Scientist: A glutamate on one of the target's helices lies among several residues of our nanobody's CDR2. The target is a VOC domain-containing protein from Actinomycetes.

Target sequence: MACRISELVVDCADPELLAAFWSEVLGYRELGREDDGSIEIGPPGAGPGGPQPTLVLSPSSDPRAGKLRLHIDVSATDRDQDAELERLLALGARPVDVGQSGAESWHVLADPEGNEFCLLRARVRPL

Starting nanobody: QVQLQESGGGLVQPGGSLRLSCAASGTDSDLIIMGWYRQAPGKERELVASIFLTGSAKYAESVEGRFTISRDNVKNTLYLQMNSLKPEDTAMYYCRDFRSNSWGQGTQVTVSS

A model of the two together, with the target as the first chain:
């Protein structure tokens, strides 16, 4: 018996900016919009219970306080980690120093609104 | 700050074409993602197309196959080639730099016989 993760909700200042960024990072497309300005993105043909959760970019005027309590980790599907890092930086990701030594196998990055996430070393299969 | 100025709007018959331009100027913008929006009278502003500095582009379903977004990264100019125009495309068209949330003043496109 278990639940499944259906969606992840990210509060943000600019849902269209983050939806554009994360759609390019994840290969997601826009699934819908709400009257409050929220944008849901997900894999093509996604619905509830799909192979991966959708992402909902939800507008919020509240400023972020402190370090994120939850972040997304991503893996490349079609290239090695160095090439994927170059791609993510070109999309607007930025490196973040959270005290790592530089010997780690992952890269700590921030999305265009400063939300931390990691690019892991291992490559995984595409959906 | 980014300054954006659109041009190229006008009156065109159904089935016609127009090319919109948006010149970007100003200090320190990276212009990583830009887009075209439109707003018809009495309607909400909607995203028409967006493009990354890398050239990756996305389109609203209503314009896919008819409109082409492009950019000249040397001139910092964004373009929208609009083909097979329909009366439903009548709107004020706005250029946006997403990262700075900068907007142009708009250029009117009117499609009517």
């Amino acid at each position: 018996m278990a639940c499944r993760i259906s969606e992840l909700v990210v509060d943000c200042a600019d849902p269209e900016l983050l939806a554009a960024f994360w759609s390019e990072v994840l290969g997601y497309r826009e699934l819908g919009r709400e009257d409050d300005g929220s944008i849901e993105i997900g894999p093509p043909g996604a619905g509830p219970g799909g192979p991966q959760p959708t992402l909902v970019l939800s507008p919020s005027s509240d400023p972020r306080a402190g370090k994120l309590r939850l972040h997304i980790d991503v893996s490349a599907t079609d290239r090695d980690q160095d090439a994927e890092l170059e791609r993510l930086l070109a999309l607007g990701a930025r490196p973040v120093d959270v005290g790592q030594s530089g010997a780690e196998s992952w890269h700590v990055l921030a999305d265009p609104e400063g939300n931390e996430f990691c690019l892991l070393r291992a490559r995984v299969r595409p959906l | 700050q980014v300054q954006l100025q659109e041009s190229g709007g006008g009156l065109v018959q159904p089935g016609g074409s127009l090319r919109l331009s948006c010149a970007a100027s100003g200090t320190d913008s990276d212009l990583i993602i830009m887009g075209w929006y439109r707003q018809a009278p009495g309607k909400e502003r909607e995203l028409v197309a967006s493009i990354f500095l890398t050239g990756s582009a996305k389109y609203a379903e209503s314009v896919e196959g008819r409109f082409t977004i492009s950019r000249d990264n040397v001139k910092n100019t964004l373009y929208l080639q609009m083909n097979s125009l329909k009366p439903e495309d009548t709107a004020m068209y706005y250029c946006r730099d997403f990262r700075s949330n900068s907007w142009g003043q708009g250029t009117q496109v009117t499609v009517s016989s």

How do they meet?

Colleague: All structures and binding effects here are model predictions, with no assay behind them. That glutamate is Glu24, and CDR2 also touches the target's Ala20, Ala90 and Leu91. CDR3 faces the target's Asp14, Glu16 and Leu17. Numbering is sequential along each chain, with no antibody scheme.

Scientist: What does R99D, in CDR3, do?

Colleague: Predicted binding is greatly reduced. The binder's Arg99 sits near the target's Arg94, so an opposite charge might seem helpful, yet the aspartate design has no reliable docked arrangement. The contacts don't explain this.

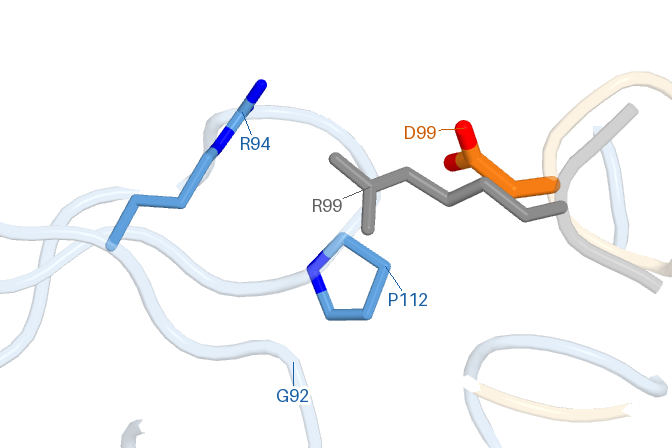
R99D near target Gly92, Arg94 and Pro112, with the old side chain gray, the new one orange and target residues blue. In every panel, a dashed line is a polar contact in that particular model; the discussion ignores those that don't recur across predictions.

Scientist: And F52L, in CDR2?

Colleague: It sharply reduces predicted binding. Phe52 rests against the target's Ala20, Glu24 and Leu91, and with leucine the model cannot place the binder confidently. Leucine is hydrophobic too, but may not fill the space of a flat ring.

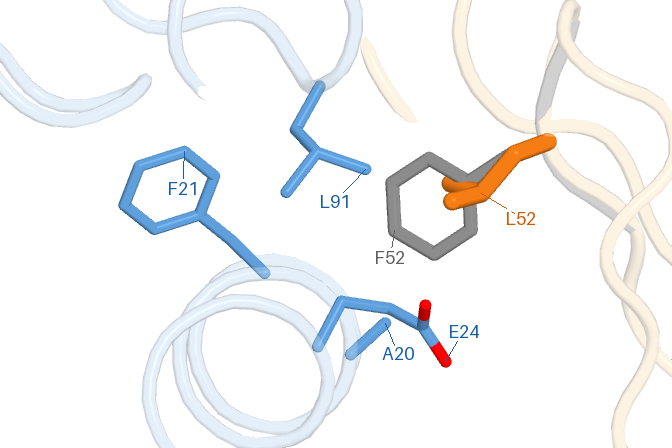
F52L laid onto the earlier pose, with target Ala20, Phe21, Glu24 and Leu91.

Scientist: What about F98S, in CDR3?

Colleague: Again, a large reduction in predicted binding. Phe98 covers the target's Glu16 and Leu17. Small, polar serine presumably leaves that helix surface bare, and no dependable complex emerges.

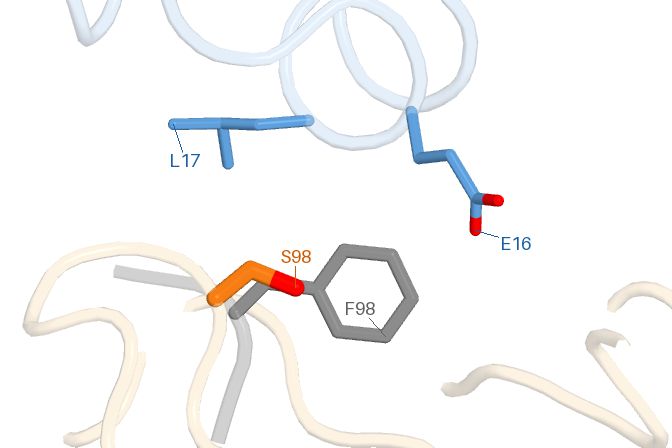
F98S beside target Glu16 and Leu17.

Scientist: How does K58R, in CDR2, fare?

Colleague: Predicted binding is improved, making this the baseline. Lys58 forms a salt bridge with the target's Glu24 and a hydrogen bond to its Tyr28 backbone. Arginine keeps both, lies against target Ser23 and bonds to that backbone too. Its broad guanidinium group can donate hydrogen bonds in several directions, which probably suits this spot.

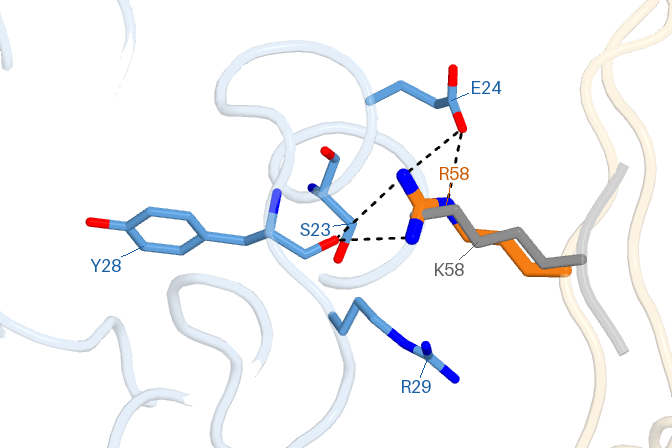
K58R with target Ser23, Glu24, Tyr28 and Arg29.

Scientist: What happens with S100R, in CDR3?

Colleague: The design has reduced predicted binding and is set aside. Neither serine nor arginine touches the target consistently, so the contacts offer no reason.

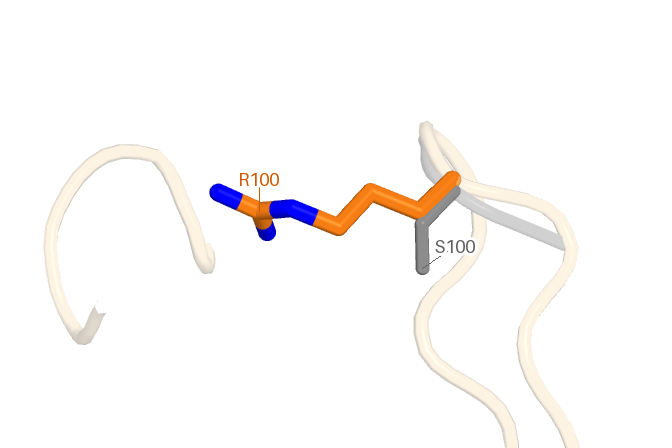
S100R, with no target residue close enough to draw.

Scientist: And R58V?

Colleague: Predicted binding is steeply reduced, and the docking becomes uncertain. Short, nonpolar valine has no way to replace Arg58's salt bridge to target Glu24 or its hydrogen bonds to the target backbone.

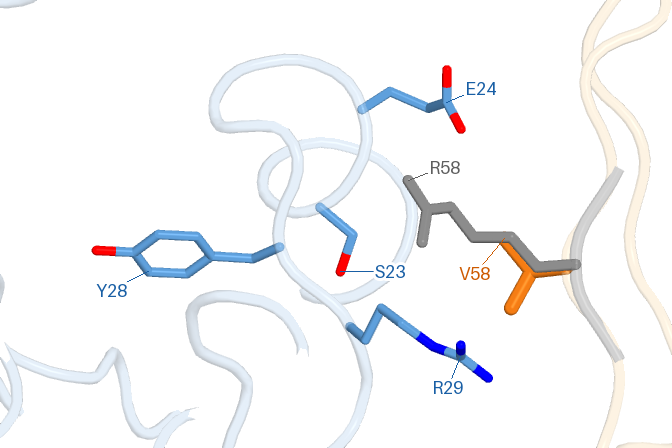
R58V laid onto the earlier pose, with target Ser23, Glu24, Tyr28 and Arg29.

Scientist: What does R58Y give?

Colleague: Another large reduction in predicted binding, with no trustworthy placement. Tyrosine is long and can donate a hydrogen bond, but it is rigid and uncharged, so size alone apparently cannot stand in for arginine.

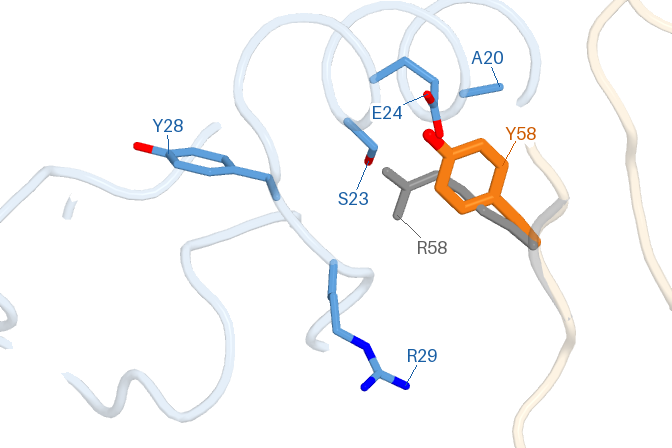
R58Y laid onto the earlier pose, with target Ala20, Ser23, Glu24 and Tyr28.

Scientist: How about R99I?

Colleague: It improves predicted binding and joins Arg58 in the baseline. The positive charge near the target's Arg94 is gone, and isoleucine nestles against target Leu17. The binder's framework Leu47 also gains contact with target Glu16. Since aspartate removes the positive charge too and fares badly, the hydrophobic contact is the likelier explanation.

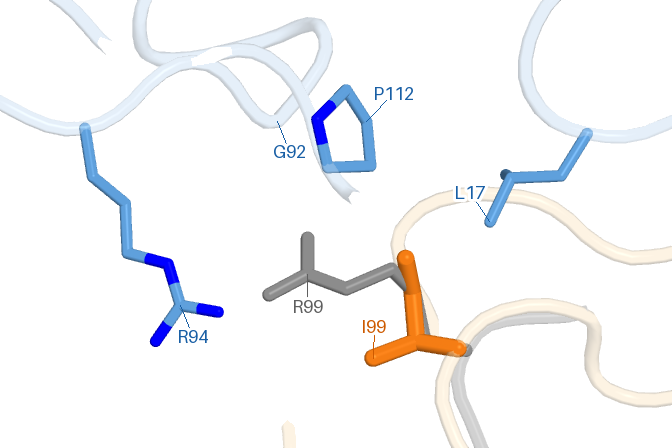
R99I with target Leu17, Gly92, Arg94 and Pro112.

Scientist: And F98I, next door?

Colleague: Predicted binding is heavily reduced. Without Phe98's ring over target Glu16 and Leu17, the model finds no convincing complex. Taken with serine, this suggests the position needs a broad, flat side chain as well as a hydrophobic one.

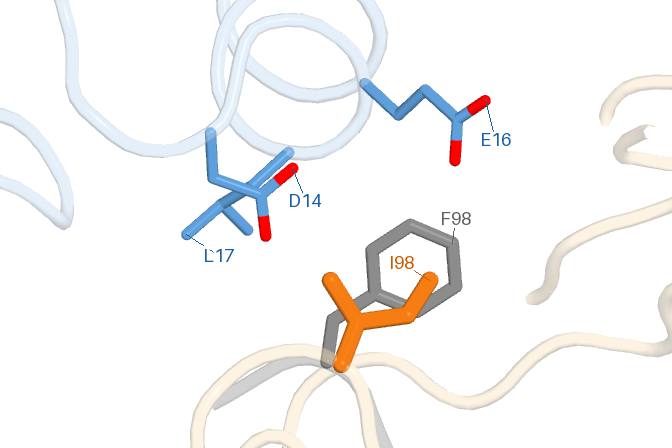
F98I with target Asp14, Glu16 and Leu17.

Scientist: What is the effect of R58N?

Colleague: It reduces predicted binding. Arginine reaches the target's Ser23, Glu24 and Tyr28, whereas asparagine holds no lasting contact. Its amide can form hydrogen bonds, but is neutral and probably falls short.

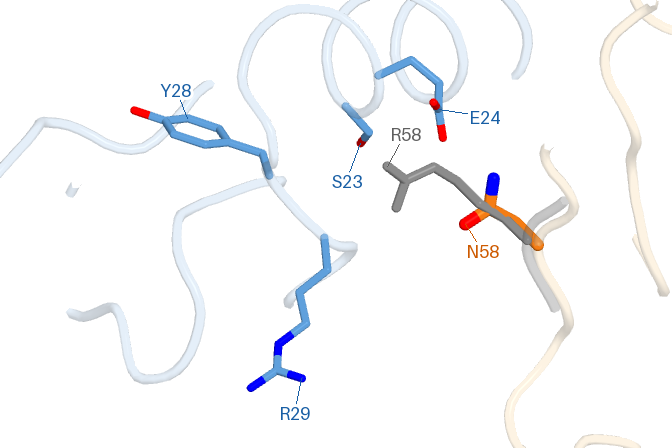
R58N with target Ser23, Glu24, Tyr28 and Arg29.

Scientist: And S56G, in CDR2?

Colleague: Predicted binding is essentially unchanged, so the baseline keeps serine. Ser56 hydrogen-bonds to the target's Glu24, while glycine only grazes it. That bond seems dispensable, perhaps because Arg58 still engages the same carboxylate.

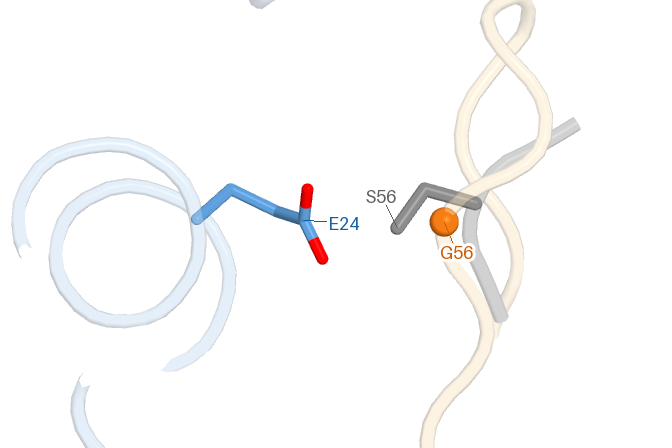
S56G beside target Glu24.

Scientist: What about R58G?

Colleague: Here predicted binding is reduced. With no side chain, glycine gives up arginine's salt bridge and hydrogen bonds and makes no stable contact in return.

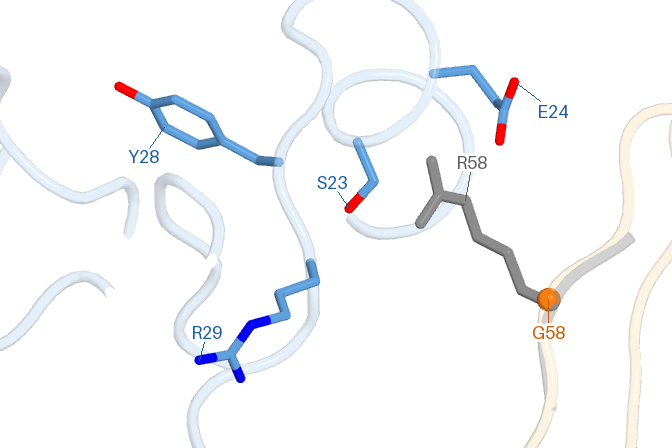
R58G with target Ser23, Glu24, Tyr28 and Arg29.

Scientist: How does F52Y do?

Colleague: Predicted binding is reduced by a wide margin, and the binder's position is no longer well defined. Tyrosine keeps the ring that meets target Ala20, Glu24 and Leu91, but adds a hydroxyl. That group may be crowded, or buried without a partner.

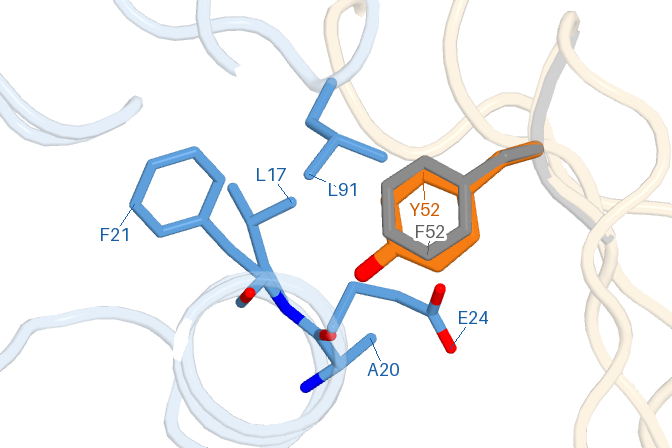
F52Y laid onto the earlier pose, with target Leu17, Ala20, Phe21, Glu24 and Leu91.

Scientist: And R58P?

Colleague: The result is reduced predicted binding. Proline merely brushes target Glu24 and cannot donate arginine's hydrogen bonds. Elsewhere, the binder's Thr54 settles against target Ala90, while its Leu47 loses target Glu16, hinting at a shift across the interface.

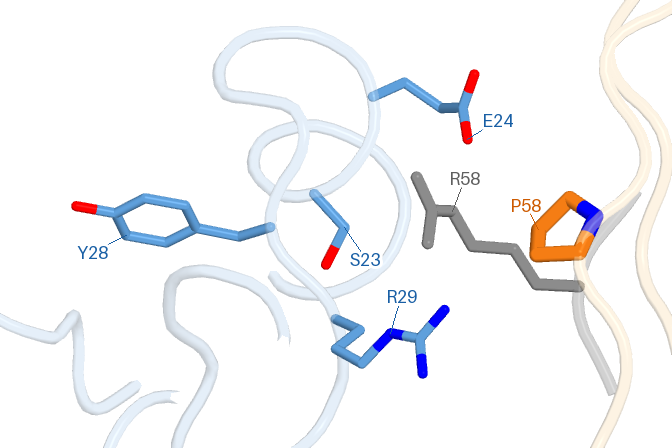
R58P with target Ser23, Glu24, Tyr28 and Arg29.

Scientist: What does T54Y, in CDR2, do?

Colleague: It greatly reduces predicted binding. In the baseline, Thr54 only skims the target's Ala90 and Leu91, while tyrosine presses against Ala90. Closer contact is evidently no guarantee of a better design. The bulk may be awkward here, though the contacts don't show why.

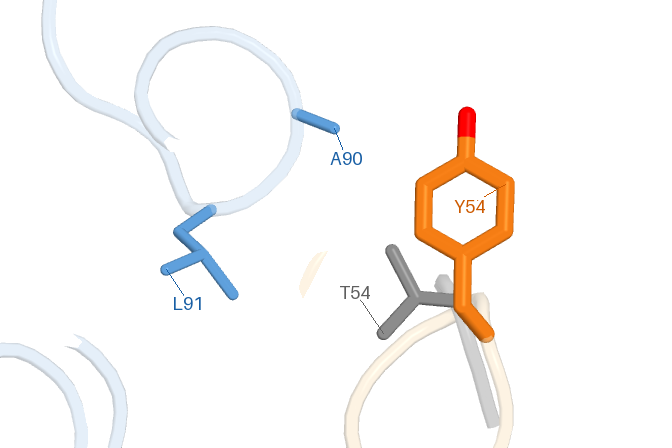
T54Y beside target Ala90 and Leu91.

Scientist: And F52V?

Colleague: A large reduction in predicted binding follows, with no credible docking. Valine is smaller even than leucine, and probably cannot span target Ala20, Glu24 and Leu91 as phenylalanine does.

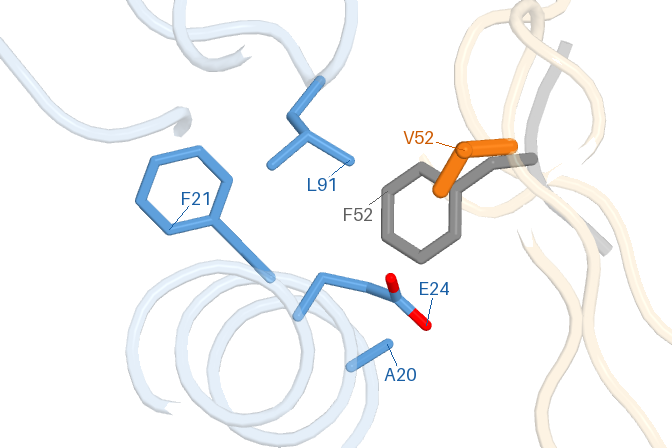
F52V laid onto the earlier pose, with target Ala20, Phe21, Glu24 and Leu91.

Scientist: What comes of T54S?

Colleague: It leaves predicted binding about unchanged, and threonine stays. Serine loses the faint touch on target Ala90 and Leu91, so threonine's methyl group appears to contribute little.

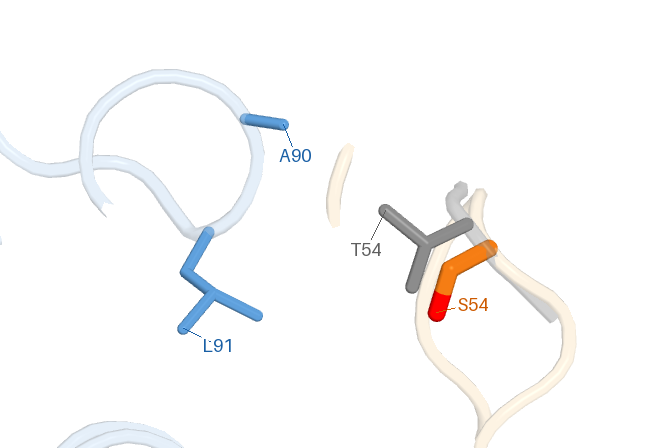
T54S beside target Ala90 and Leu91.

Scientist: And I99V?

Colleague: Predicted binding is reduced. One carbon shorter than isoleucine, valine hardly reaches the target's Leu17, and the binder's Leu47 loses its contact with target Glu16. This supports the idea that hydrophobic reach matters, beyond removing a charge.

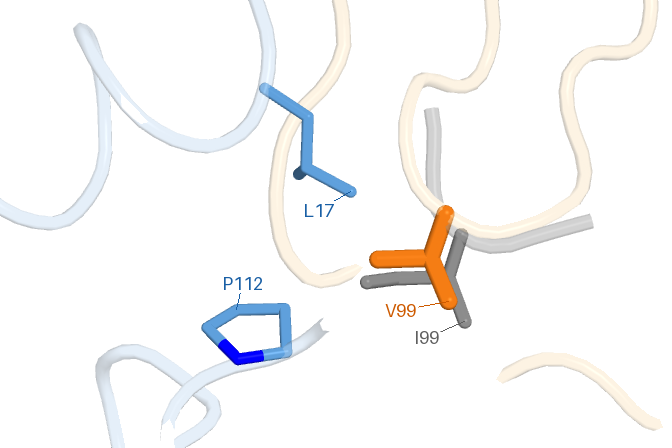
I99V with target Leu17 and Pro112.

Scientist: How does R58H turn out?

Colleague: This substitution reduces predicted binding. Histidine lies against target Glu24 and hydrogen-bonds to it, but the salt bridge and the bonds to the Ser23 and Tyr28 backbone are lost. Being shorter and mostly neutral, it seems to do only part of arginine's job.

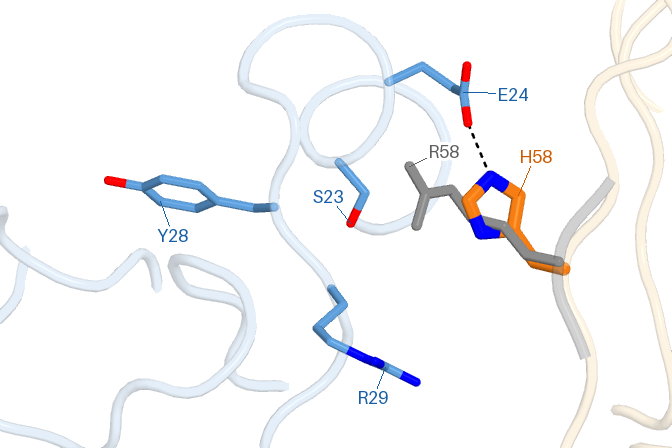
R58H with target Ser23, Glu24, Tyr28 and Arg29.

Scientist: Which design is best overall?

Colleague: The one carrying K58R and R99I. Its predicted binding is greatly improved over the start, although the modelled interface is only moderately certain.

Final nanobody: QVQLQESGGGLVQPGGSLRLSCAASGTDSDLIIMGWYRQAPGKERELVASIFLTGSARYAESVEGRFTISRDNVKNTLYLQMNSLKPEDTAMYYCRDFISNSWGQGTQVTVSS

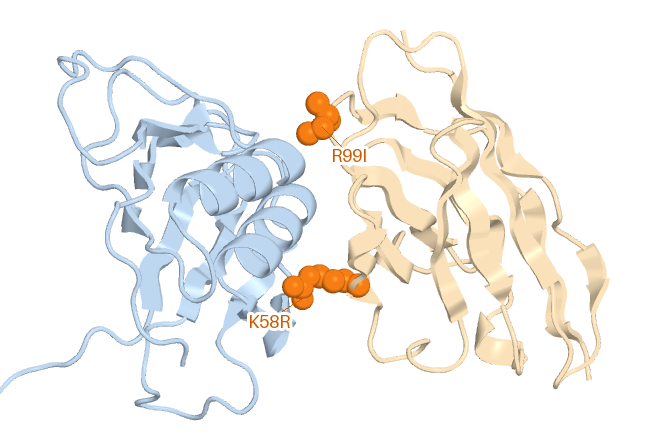
The final complex, with the target pale blue, the binder pale orange and the side chains that differ from the start as orange spheres.

Scientist: So what does this target want from a binder?

Colleague: The predictions favor hydrophobic cover along the helix running from its Glu16 to Glu24, with positive charges meeting nearby acids. On the binder, that means Phe52 against target Ala20, Glu24 and Leu91, Phe98 over Glu16 and Leu17, and Ile99 reaching Leu17. Position 58 does best with arginine, which pairs with target Glu24 and bonds to the Ser23 and Tyr28 backbone.

The binder's Arg96 pairs with target Asp14, its Tyr37 and Leu47 meet Glu16, and its Ile32 touches Leu91, though no substitution tests these. Binder positions 54 and 56 tolerate a small step down in size. The predictions argue against replacing either phenylalanine, even with tyrosine at 52, and against neutral residues at 58, charged or shorter ones at 99, tyrosine at 54 and arginine at 100.